# Minibinder mutations against an EfeO-type cupredoxin-like domain

The binder covers a surface made mostly of loops on an EfeO-type cupredoxin-like domain-containing protein from Acidimicrobiales. Acidic side chains mingle there with nonpolar ones, and the site extends along the target's C-terminal tail. All structures and binding effects described here are computed, not measured, and may be mistaken.

Target sequence: MLAIAPIALLSACGGDEGPDVERSYDVELKVDDSGDEYKFVAVDEVPDFRVGDEVTFIVENTGNLNHDLQVQAPDGDVAGVAPAVAPGDTLEVTAFLGQVGIYRLNCLVDDHLTQHNMQTLIEVDPLIEE

Starting binder: DEEEAEMEAIARRFIEIIAERLGLSEELAERWLARLAKRLRKLRNNRSAFKKFVQRFLRVVRYNKPFLSPEELEFFERKIEEILSN

The three-helix starting binder is the first lead. Each mutant is built on the current lead and compared with it.

## 1. R35Y and A49M

With R35Y and A49M, the binder is predicted to be far poorer than the current lead. Its Arg35, on helix 2, forms salt bridges with target Asp48 and Asp125, which tyrosine cannot do. Binder Ala49, on helix 3, has no lasting contact. The mutant cannot be placed reliably, so the lost charge is only a suspect.

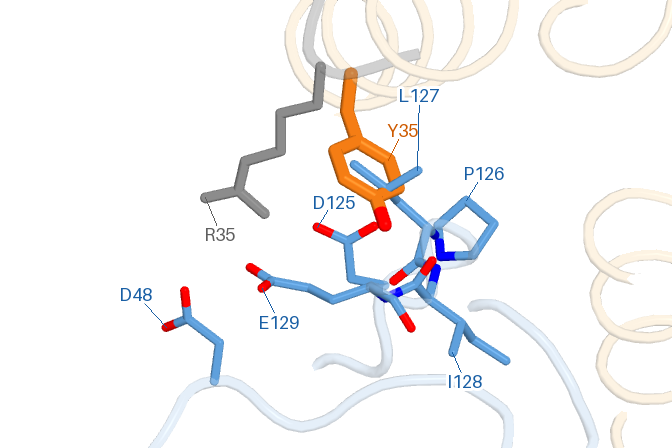
R35Y laid onto the lead's pose near target Asp48, Asp125 and Leu127, with the old side chain gray, the new one orange and target residues blue. These views use one predicted model apiece and draw its polar contacts as dashes; the description keeps to bonds found in a majority of the models.

## 2. Y63I

Y63I is expected to bind much more loosely. On helix 3, binder Tyr63 lies against target Phe96 and Gly98 and hydrogen-bonds to the Asp20 backbone. Isoleucine has neither ring nor hydroxyl, and no dependable pose emerges. This lone mutation suggests that nonpolar character is not enough here.

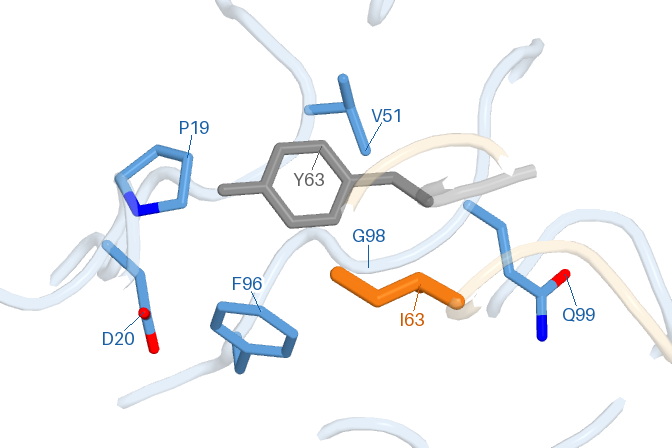
Y63I with target Asp20, Val51, Phe96 and Gly98.

## 3. I18Q and R35K

Between the current lead and the I18Q/R35K mutant, the predictions strongly favor the lead. Binder Ile18, on helix 1, rests on target Val100, which glutamine only grazes. Lysine keeps the salt bridge to target Asp125 but loses Asp48 and Leu127. Other binder residues pick up Leu127, apparently without compensating. Either mutation could be responsible.

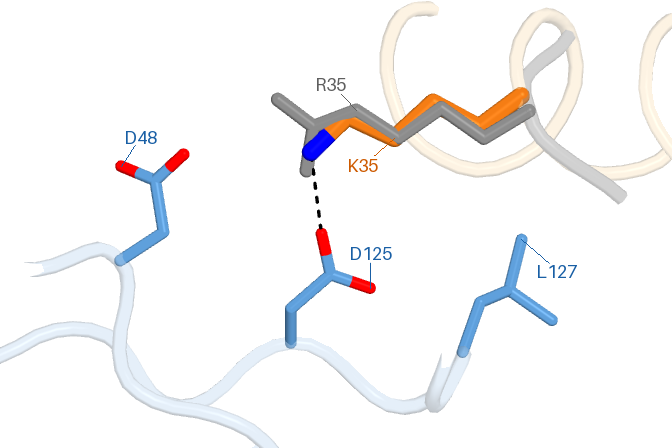
R35K with target Asp48, Asp125 and Leu127.

## 4. R39L

R39L appears to improve predicted binding and is carried forward. Binder Arg39, on helix 2, touches target Leu127 and pairs with Glu130, whereas leucine merely brushes Ile128 and Glu129. Binder Leu36 now meets target Leu127, and binder Tyr63 meets target Val51. Better nonpolar packing may outweigh both the lost salt bridge and a new, unfavorable approach of binder Arg35 to target Arg50.

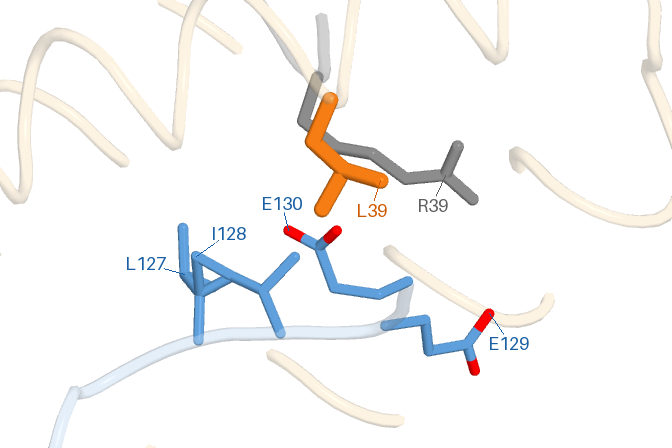
R39L with target Leu127, Ile128, Glu129 and Glu130.

## 5. L24V and L28M

L24V with L28M gives a poorer predicted binder than the current lead. Binder Leu24, in a loop, skims target Gly101 and Ile102, and the shorter valine loses touch. On helix 2, methionine lies against target Glu123 as leucine does. These small changes do not clearly explain the decline.

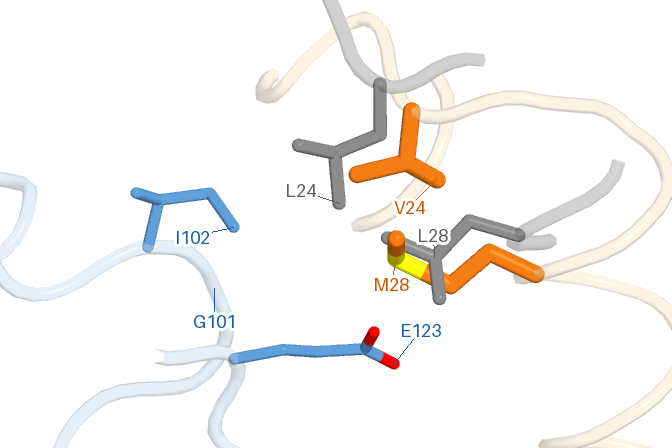
L24V and L28M with target Gly101, Ile102 and Glu123.

## 6. L22F and N64Y

The L22F/N64Y mutant is expected to bind far more loosely, and its placement is uncertain. Binder Leu22, on helix 1, only grazes the target, but Asn64, on helix 3, hydrogen-bonds to the backbone of target Gly98 and Val100. Tyrosine probably cannot reproduce that close fit, though either new ring could crowd the loop.

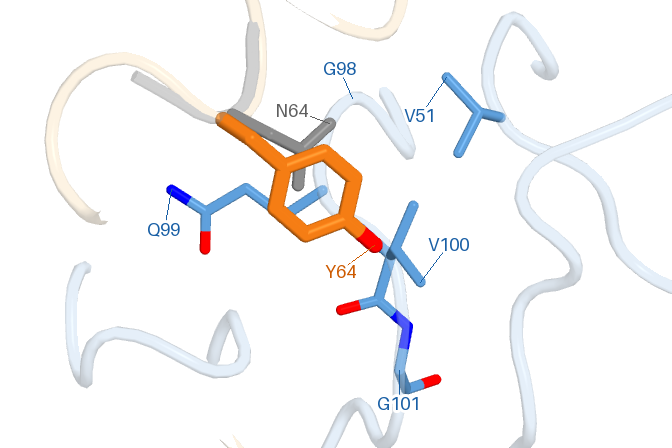
N64Y laid onto the lead's pose beside target Gly98, Gln99 and Val100.

## 7. R56L

Of the current lead and R56L, the lead is much the better predicted binder. Binder Arg56, on helix 3, forms a salt bridge with target Glu22. Leucine touches target Ile128 instead, and binder Tyr63 loses target Val51. Unlike the charge at binder position 39, this one seems important.

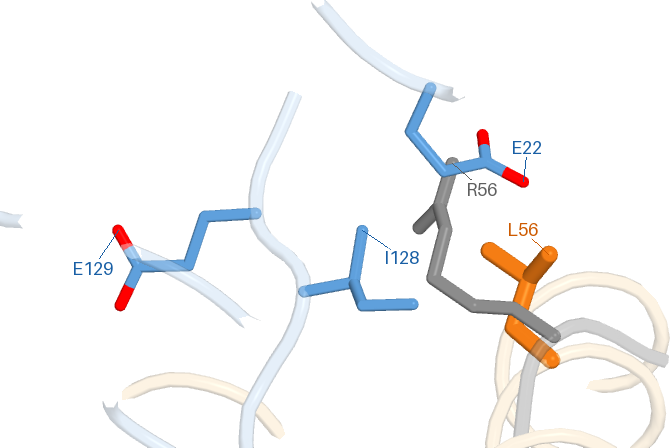
R56L with target Glu22, Ile128 and Glu129.

## 8. I18E and R31T

I18E with R31T appears to impair predicted binding severely, leaving no trustworthy pose. Glutamate replaces the binder's nonpolar partner for target Val100, while threonine removes helix 2's salt bridge to target Glu123. Both make the binder more negative against an acidic surface, and their effects cannot be separated.

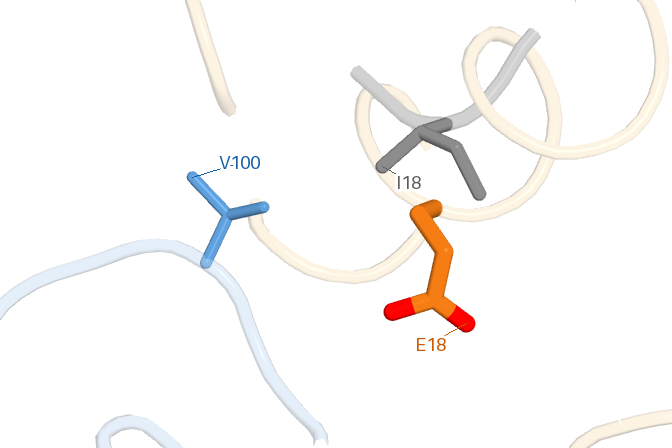
I18E with target Val100.

## 9. R35L and Y63D

R35L and Y63D make a far poorer binder in the prediction, with no settled position on the target. Leucine cannot pair with target Asp125. Aspartate removes the ring covering target Val51 and Phe96 and would bring negative charge near Asp20. Given Y63I, losing the tyrosine might suffice to explain this.

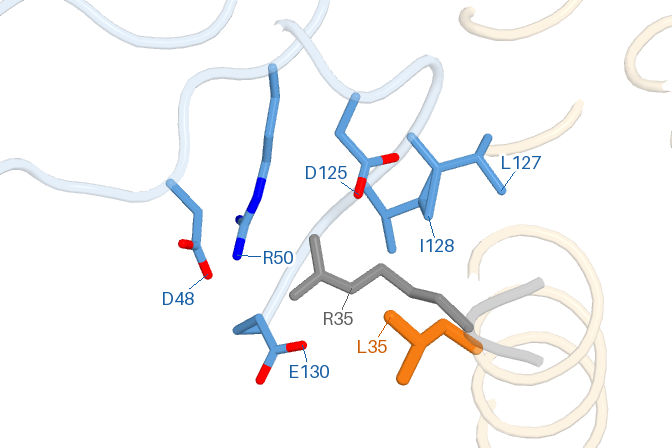
R35L laid onto the lead's pose near target Arg50, Asp125 and Leu127.

## 10. I15S and K42Q

Much looser binding is expected from I15S with K42Q. Binder Ile15, on helix 1, sits against target Pro126, which serine scarcely reaches. Glutamine, on helix 2, gives up a faint contact with target Glu130, and binder Tyr63 loses target Val51. Reduced cover for the proline is a plausible cause, though not an isolated one.

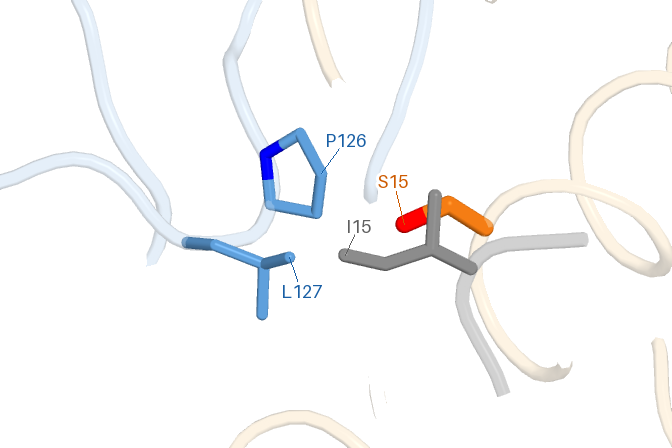
I15S with target Pro126 and Leu127.

## 11. W32T and F67R

The current lead is predicted to bind far better than the W32T/F67R mutant, which has no reliable pose. Binder Trp32, on helix 2, spans target Val100, Asp125 and Pro126. Binder Phe67, on helix 3, covers target Pro74, Asp75 and Gln99. Small threonine and flexible arginine presumably cannot replace these broad, flat surfaces.

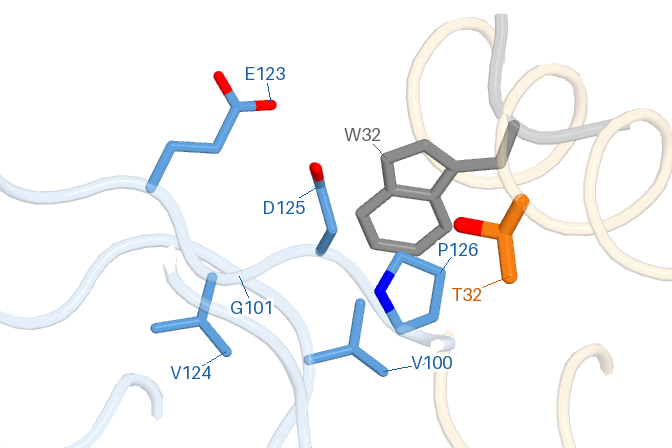
W32T with target Val100, Asp125 and Pro126.

## 12. L22Q and K38R

L22Q with K38R appears to improve predicted binding, and both are kept. Where binder Leu22 only skims target Pro74, Val100 and Gly101, glutamine hydrogen-bonds to the Val100 backbone. Neither lysine nor arginine at position 38, on helix 2, holds a contact. The hydrogen bond is the likelier explanation, although the mutations are only tested together.

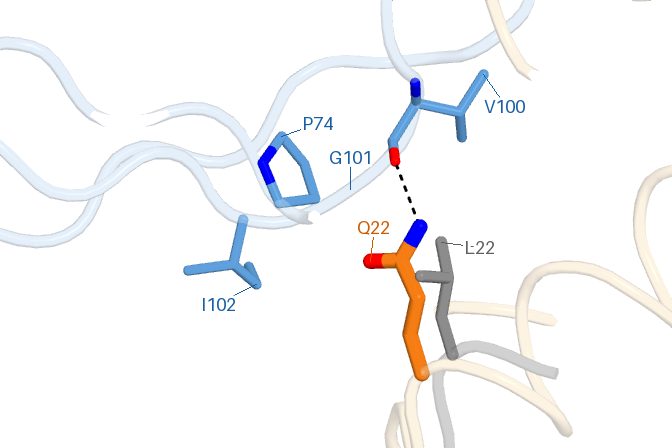
L22Q with target Pro74, Val100, Gly101 and Ile102.

## 13. L24E and R35D

With L24E and R35D, the binder is predicted to be poorer than the current lead. Its Arg35 now pairs with target Asp125 and Glu129 and hydrogen-bonds to the Leu127 backbone. Aspartate loses all this and sets like charge beside Asp125, while binder Glu24 just brushes target Ile102. New hydrogen bonds from binder Trp32 and Arg56 may soften the loss. The milder decline also hints that partner mutations contribute to the earlier results at position 35.

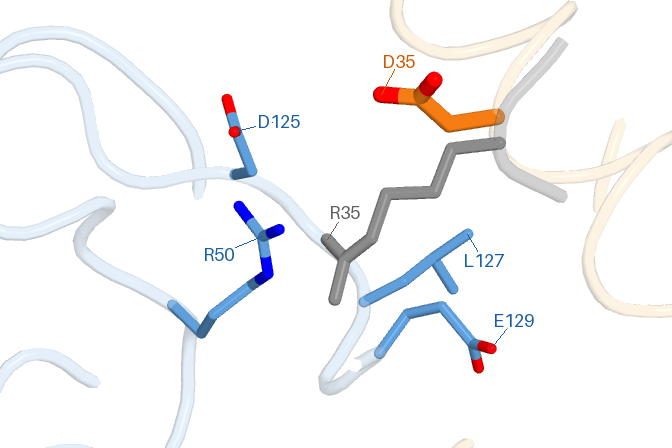
R35D with target Arg50, Asp125, Leu127 and Glu129.

## 14. R35Y and Y63Q

R35Y with Y63Q is expected to bind much more loosely. The new tyrosine retains only contact with target Leu127. Glutamine still lies against target Phe96 and Gly98 but misses the Asp20 backbone. Both sites thus keep some packing while shedding polar bonds, which may explain the drop.

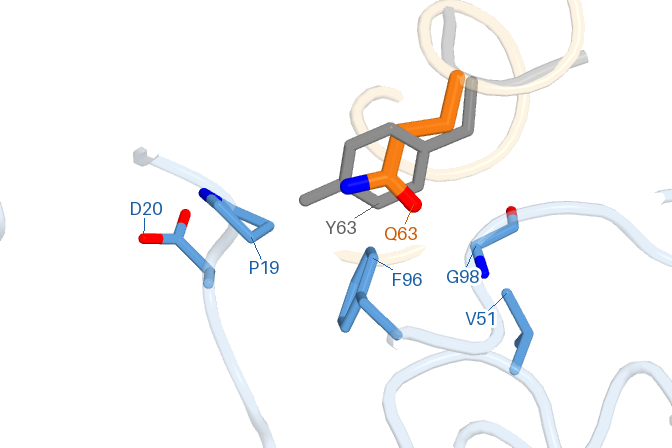
Y63Q with target Asp20, Val51, Phe96 and Gly98.

## 15. I18M and P66V

Between the current lead and the I18M/P66V mutant, the predictions favor the mutant, which becomes the lead. Methionine keeps the contact with target Val100, valine keeps proline's contact with target Asp75, and binder Phe57 gains target Leu127. Replacing proline may also steady helix 3, but the contacts do not reveal which mutation helps.

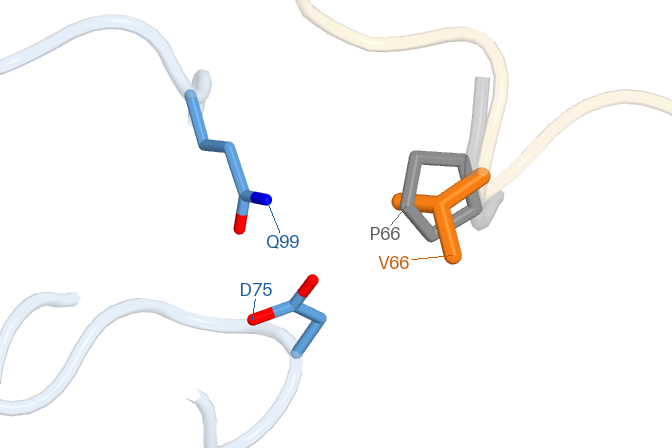
P66V with target Asp75 and Gln99.

## 16. L28I

L28I appears to impair predicted binding. Isoleucine still touches target Glu123, and binder Trp32 gains a hydrogen bond to that glutamate. However, binder Arg35 loses its bonds to target Glu129 and the Leu127 backbone. The changed side-chain shape may shift how helix 2 sits.

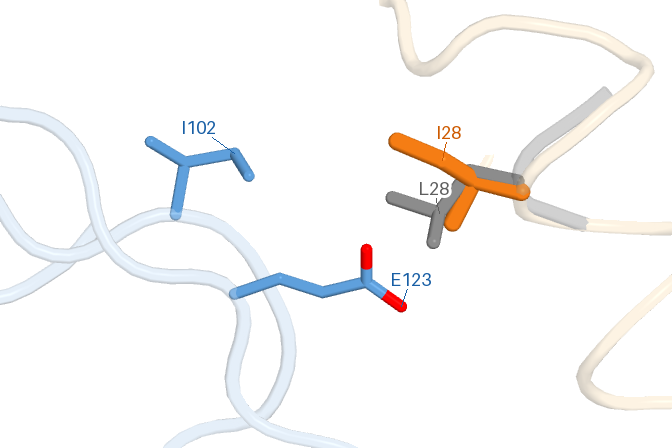
L28I with target Ile102 and Glu123.

## 17. L28I and F67Y

L28I with F67Y gives a poorer predicted binder than the current lead. Tyrosine adds hydrogen bonds to target Gln99 and the Asp75 backbone but leaves Pro74. Binder Arg35 again loses the target's Leu127 backbone. F67Y does not rescue L28I, and its effect alone is unknown.

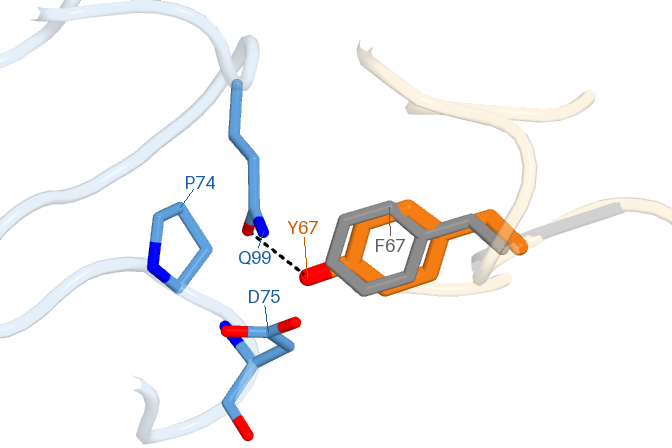
F67Y with target Pro74, Asp75 and Gln99.

## The resulting design

Mutant 15 is the best overall, carrying I18M, L22Q, K38R, R39L and P66V. It is predicted to bind far better than the starting design, with a confidently modelled interface.

Final binder: DEEEAEMEAIARRFIEIMAERQGLSEELAERWLARLARLLRKLRNNRSAFKKFVQRFLRVVRYNKVFLSPEELEFFERKIEEILSN

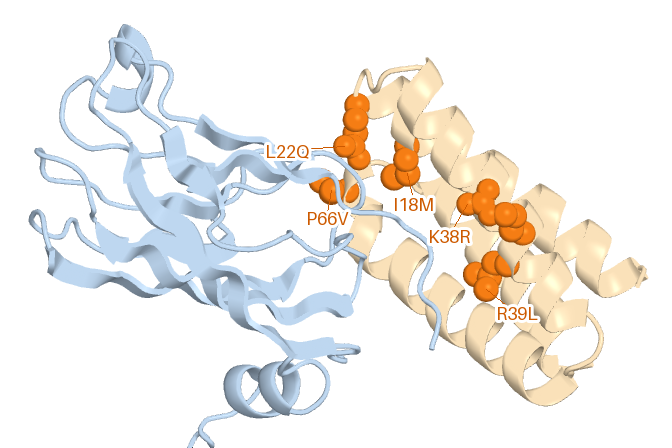
The whole final complex, with the target pale blue, the binder pale orange and side chains changed from the start as orange spheres.

## What this target wants

The predictions favor nonpolar cover for target Val100, Pro126 and Leu127, supplied by binder Ile15, Met18, Trp32, Leu36, Phe53, Phe57 and Val60. Binder Phe67 covers target Pro74, while the amides of binder Gln22 and Asn64 bond to the target backbone around Val100.

They also favor arginines facing target acids: binder Arg56 and Arg59 toward Glu22 and Asp20, Arg31 toward Glu123, and Arg35 toward Asp125 and Glu129. Leucine is preferred to arginine at binder position 39 and to isoleucine at 28.

Single mutations argue most clearly against replacing binder Tyr63, which combines ring packing with a backbone hydrogen bond, or Arg56. Paired mutations suggest, less firmly, avoiding polar residues at binder positions 15 and 18, a small residue at 32, new rings at 22 and 64, and added negative charge facing this acidic surface.